Q: What is the target, and where is the site?

A: It is a cupin type-2 domain-containing protein from Flavobacteriaceae, or possibly one domain of it. The site spans strands and neighbouring loops, mixing nonpolar and charged side chains. All structures and binding outcomes here are computed predictions, not experimental measurements.

Q: The target sequence is: MYQINDTIKNQAFNKLQVSKLNDGPAETLLISLEKDATFPEHTAPRDAQIIVLEGEINFHINSEVYPIKTHQDFKFPKDIPHWVKAMENSKFLIIR

The starting minibinder, 73 residues long, is: DENEKERLYKFALNFVEILFEEYIDEGESFDDFFEEVVNIVKHILDIDEEDEEELKEMVYDLIEKLEEEYKKR

How do they meet?

A: The binder's first helix lays F11, F15 and I18 along the target stretch from F39 to T43. Its second helix sets I40 against target L16 and V18, and I44 against target F39 and H42. Each trial edits the parent, meaning the best design so far.

Q: What happens with F11T and F15R in the first helix, plus E36Q in the second?

A: They are predicted to destabilize the complex. In the parent, the two phenylalanines cover target F39, P40, H42 and T43, while binder E36 only grazes target Q17. The variant cannot be placed reliably, but a small polar side chain and a charged one probably replace those rings poorly.

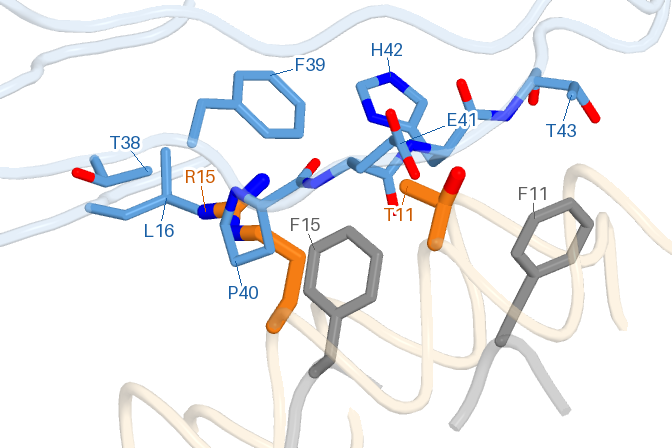
F11T and F15R overlaid on the parent's pose near target F39, H42 and T43, with old side chains gray, new ones orange and target residues blue. Throughout, dashed lines are the polar contacts of just the one model drawn; the discussion ignores those that don't recur across predictions.

Q: What about L19M and E26Q, both in the first helix?

A: Expect a weaker binder. Binder L19 has no steady target contact, but E26 forms a salt bridge with target K15. Neutral glutamine cannot keep that charge pairing, a possible cause, though the new pose is uncertain.

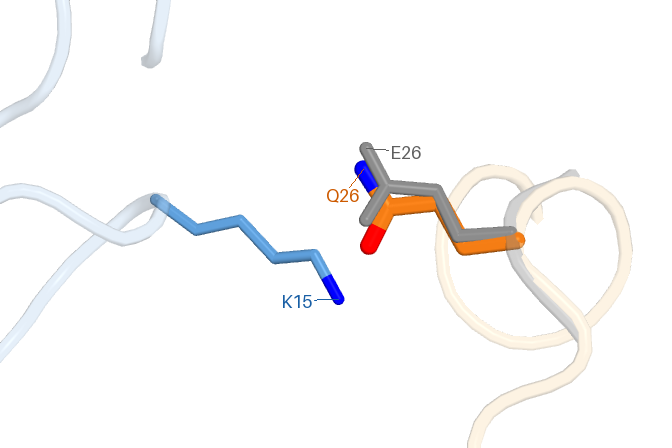
E26Q overlaid on the parent's pose beside target K15.

Q: How do F11Y and F15Y fare?

A: This pair is predicted to destabilize the complex. Tyrosine keeps the ring but adds a hydroxyl, which needs room and a hydrogen-bond partner. The target surface around H42 may offer neither, although there is no dependable pose to confirm it.

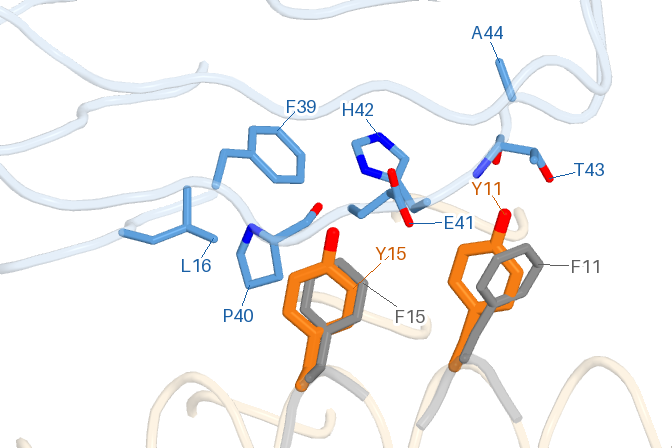
F11Y and F15Y superimposed on the parent's pose near target F39, P40 and H42.

Q: And H43W and I44M in the second helix, with D46Y in the following loop?

A: The variant is expected to be a weaker binder. In the parent, H43 rests on target K20, I44 meets target F39 and H42, and D46 pairs with target R46. The new arrangement is unresolved; added bulk or the loss of the salt bridge could be responsible.

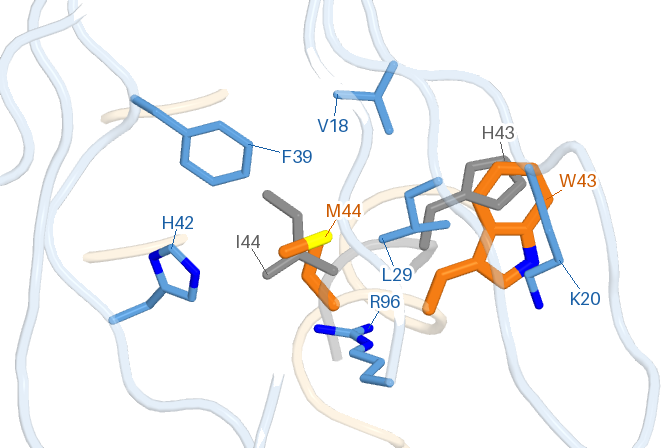
H43W and I44M near target K20, F39, H42 and R96.

Q: What does N39G do alone in the second helix?

A: It is predicted to destabilize the complex. Binder N39 hydrogen-bonds to the backbone of target V18. No clear pose emerges, but glycine lacks a side chain for that bond and tends to loosen helices, so either effect may matter.

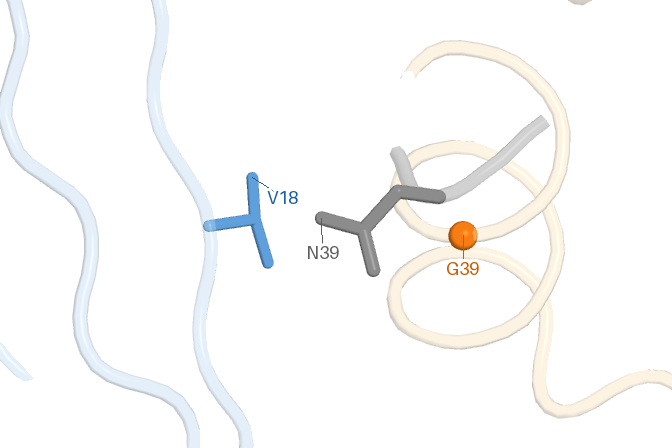
N39G beside target V18.

Q: What about the loop edits E28K and D46E?

A: A weaker binder is expected. Binder E28 makes no lasting target contact, while D46 sits between the attraction of target R46 and the repulsion of target E27. A longer acid might upset that balance, but the variant's placement is unreliable, and the charge reversal could also contribute.

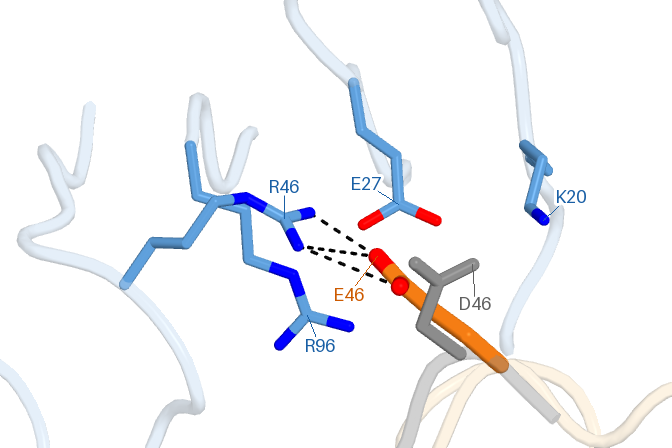
D46E among target K20, E27, R46 and R96.

Q: How about N14M in the first helix, with N39Q and I40V in the second?

A: Together they are predicted to destabilize the complex. The parent's asparagines hydrogen-bond to the target backbone at E41 and V18, and its I40 covers target L16 and V18. Methionine lacks the amide, glutamine moves it outward and valine shortens the nonpolar reach. Without a trustworthy pose, each remains a candidate cause.

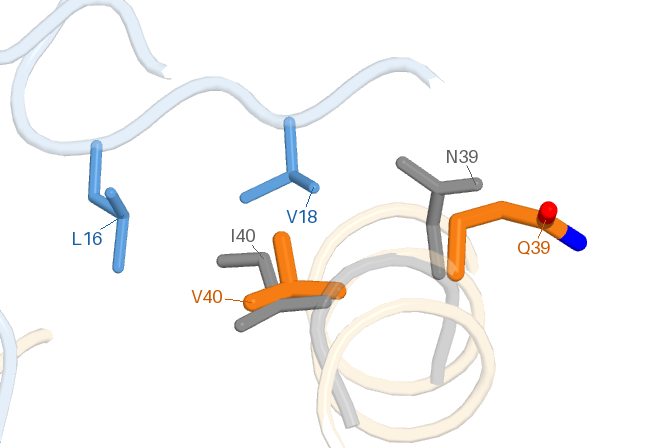
N39Q and I40V near target L16 and V18.

Q: What comes of E36L and I44V in the second helix?

A: They are predicted to stabilize the complex, and both enter the parent. Binder V44 keeps isoleucine's contacts with target F39 and H42 and its backbone hydrogen bond to target R96, and adds target V18. Position 36 only brushes target Q17 before and after.

The first helix gains too: binder I18 reaches target T38, L19 meets target L16, and Y23 bonds to the backbone of target N14. The smaller valine may let the helices settle better, though neither edit is tested alone.

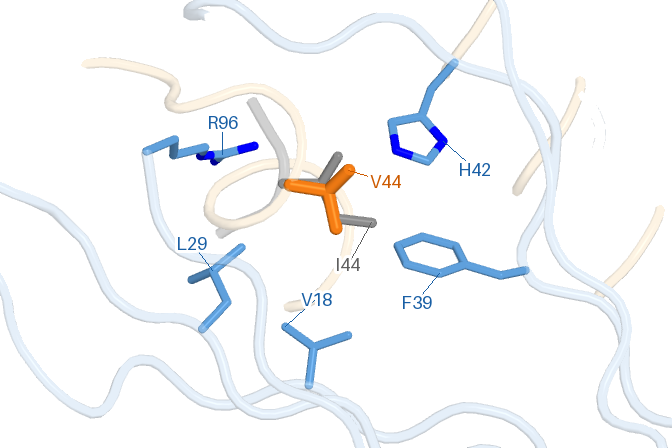
I44V among target V18, F39, H42 and R96.

Q: And D51E, in the third helix?

A: It is predicted to destabilize the complex greatly. Neither acid touches the target steadily, yet binder I18, L19 and Y23 lose contacts with target T38, L16 and Q17, respectively. Local contacts do not explain so large an effect.

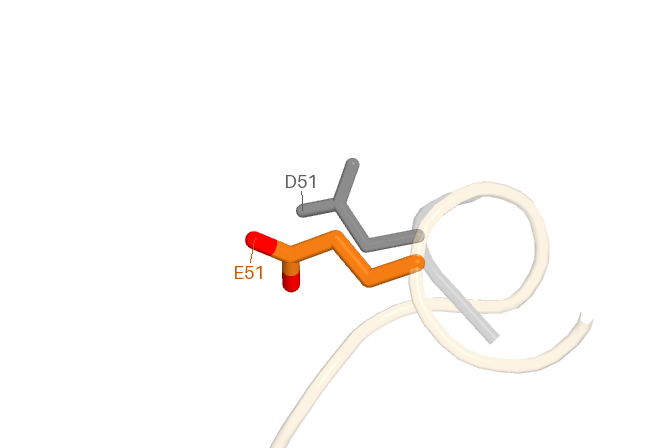
D51E, with no target residue close enough to draw.

Q: What if F11L, F15L and V44L come together?

A: The result is expected to be a much weaker binder. All three parent residues converge on target H42. Leucine stays hydrophobic but lacks phenylalanine's flat face and is larger than valine, so shape probably matters here. The variant's own contacts cannot be assigned with confidence.

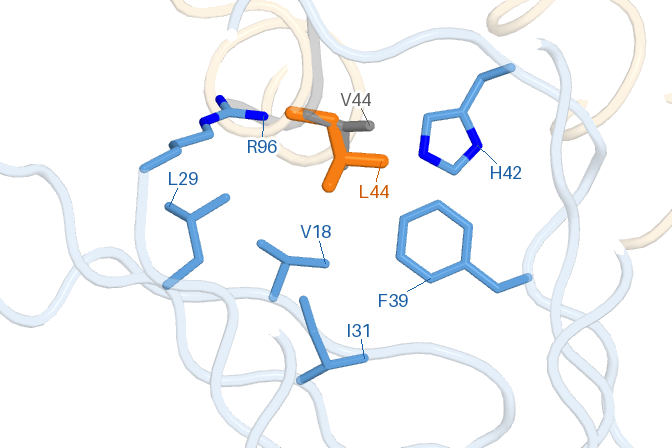
V44L near target V18, L29, F39 and H42.

Q: How do F15L and I18L fare with L45T, at the end of the second helix?

A: Predicted binding is about unchanged, so the parent stays. Binder L15 keeps target P40 but gives up F39 and H42, while L18 shifts from target T38 and P40 to K15 and L16. Position 45 remains marginal. Binder F11 leaves target T43 and picks up F39 and P40, perhaps compensating for the missing ring.

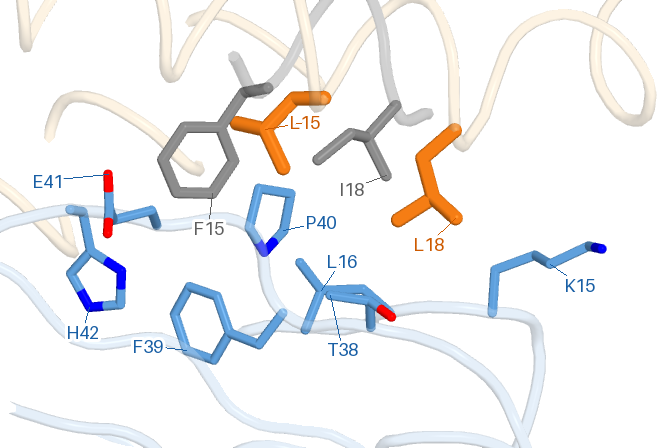
F15L and I18L near target K15, L16, F39 and P40.

Q: What about I18V and Y23A in the first helix, with Y60S in the third?

A: The complex is predicted to be about as stable as before, and the edits are not kept. Binder V18 touches target P40 but not T38. Alanine loses tyrosine's hydrogen bonds to target N14, L16 and Q17 and its contact with K15, while position 60 stays off the interface. The edits could be individually neutral or could cancel out.

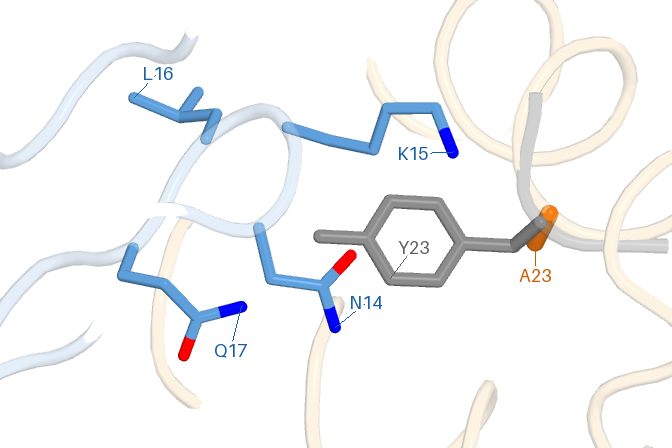
Y23A beside target N14, K15, L16 and Q17.

Q: What do N14R and E26I do?

A: They are expected to make a weaker binder. The hydrogen bond to the backbone of target E41 and the salt bridge to target K15 both disappear, and neither new side chain finds a steady partner. Those unreplaced polar contacts plausibly explain it, and binder I18 also slips off target T38.

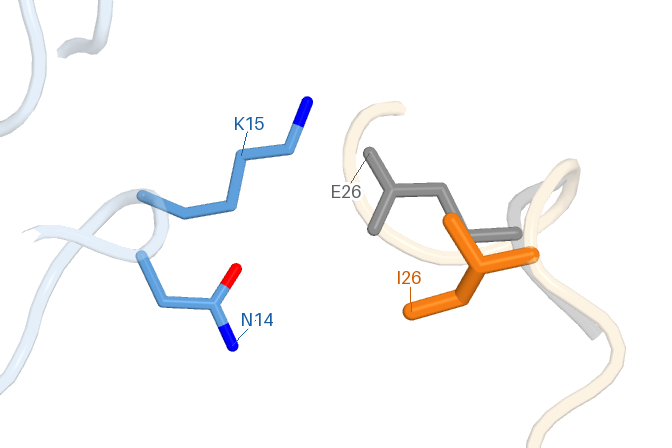
E26I near target N14 and K15.

Q: And the first-helix neighbours E22K and Y23H?

A: These are predicted to destabilize the complex severely. Both parent residues lean on target K15, and the tyrosine hydrogen-bonds around it. The new binding geometry is uncertain, but since a variant with alanine at 23 holds up, simply losing tyrosine seems insufficient. Repulsion between lysines or a poorly fitting histidine may contribute.

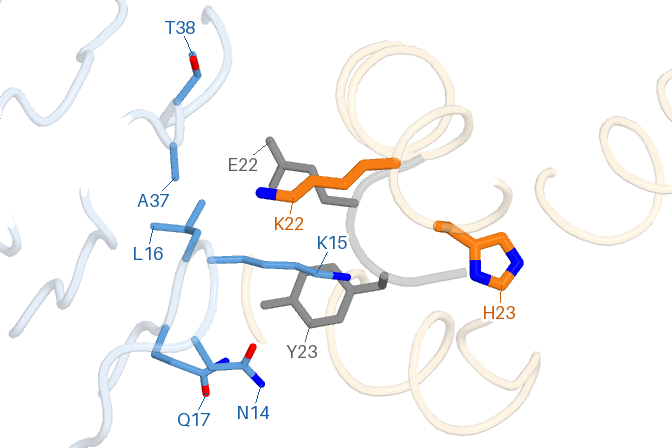
E22K and Y23H near target N14, K15 and Q17.

Q: What follows from N14K, N39T and L45K?

A: A far weaker binder is expected. Both asparagines that bond to the target backbone are replaced, and lysine goes where binder L45 skims target P45 and R96. Lost hydrogen bonds and a positive charge near arginine are plausible costs, though no pose is firm enough to tell.

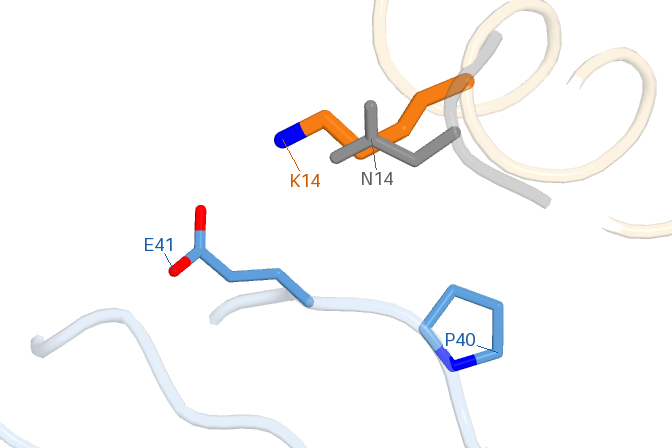
N14K beside target P40 and E41.

Q: How about F11V with F15D?

A: The pair is predicted to destabilize the complex substantially. The rings lying against target F39, P40, H42 and T43 give way to a small branched side chain and an acid. The docking is unresolved, but burying aspartate against phenylalanine and proline would probably be costly.

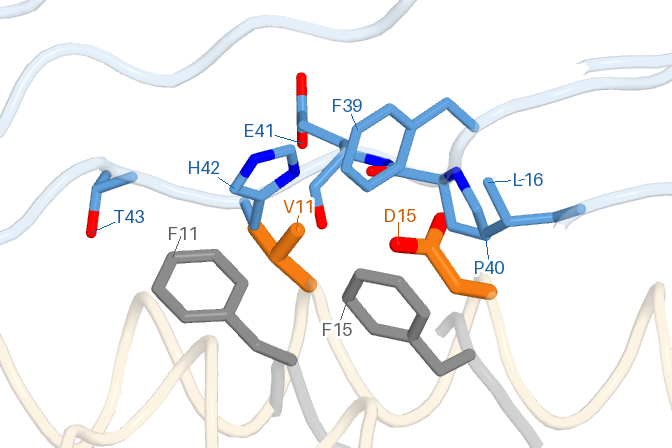
F11V and F15D laid onto the parent's pose near target F39, P40 and H42.

Q: What does I18V do by itself?

A: It is expected to give a much stronger binder, and it joins the parent. One carbon smaller, valine keeps target P40 and releases T38, while binder N14 gains contact with that proline. Binder L19 and Y23 lose some contacts. A better fit around target P40 is possible, but the contacts hardly explain the size of the gain. The earlier neutral trial now suggests that Y23A, Y60S or both offset this benefit.

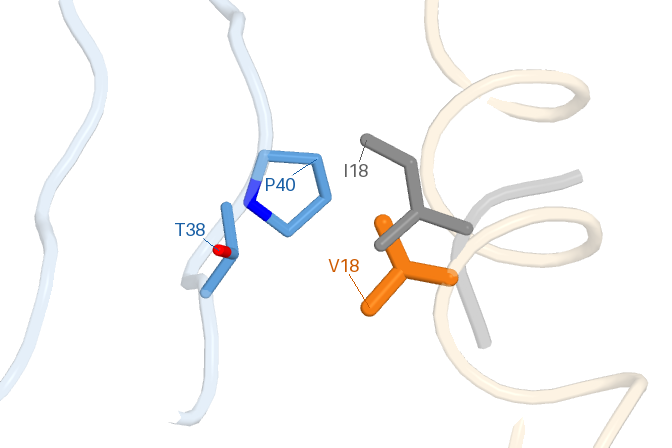
I18V beside target T38 and P40.

Q: What happens with R7E and E22G in the first helix, plus H43I in the second?

A: They are predicted to stabilize the complex, and all are kept. Binder I43 retains histidine's contact with target K20 and backbone bond to target R96, and adds target V18 and L29. Meanwhile, position 7 loses its hydrogen bond to target T43, position 22 nearly leaves target K15, and binder N39 loses its bond to target V18. Better nonpolar coverage of the strands may outweigh these losses, but no trial isolates H43I.

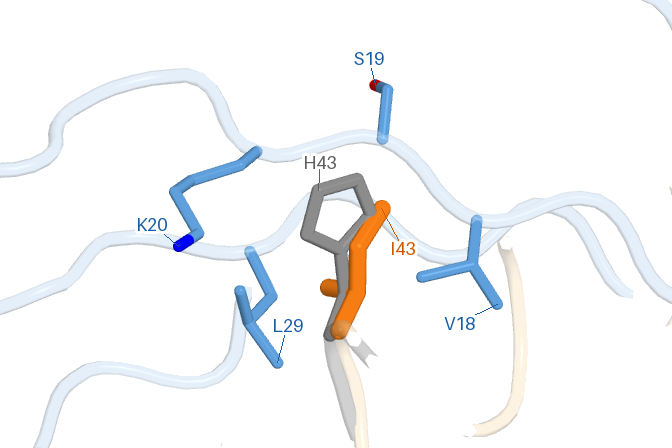
H43I among target V18, S19, K20 and L29.

Q: Which design is best overall?

A: The one carrying R7E, I18V, E22G, E36L, H43I and I44V. It is expected to be a far stronger binder than the start, and its interface is predicted with confidence.

Its sequence is: DENEKEELYKFALNFVEVLFEGYIDEGESFDDFFELVVNIVKIVLDIDEEDEEELKEMVYDLIEKLEEEYKKR

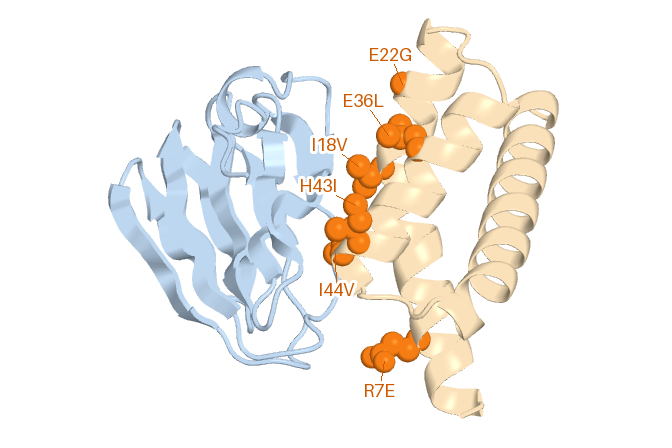
The final complex, with the target pale blue, the binder pale orange and side chains that differ from the start as orange spheres.

Q: What does this target want from a binder?

A: The predictions favor phenylalanines at binder positions 11 and 15 around target H42, and valine at 18 against target P40, the only gain traced to a single edit. On the second helix, they favor branched nonpolar side chains, I40, I43 and V44, over target V18, with the backbone at 43 and 44 bonding to target R96. The favored design also keeps binder N14 for the backbone of target E41, and D46 for target R46.

They disfavor polar or charged replacements for the phenylalanine pair, glycine at 39 and, for unclear reasons, glutamate at 51. Methionine or leucine at 44, lysine at 22, and losing the amide at 14 or the acid at 26 also look worth avoiding, though those warnings rest on combined edits.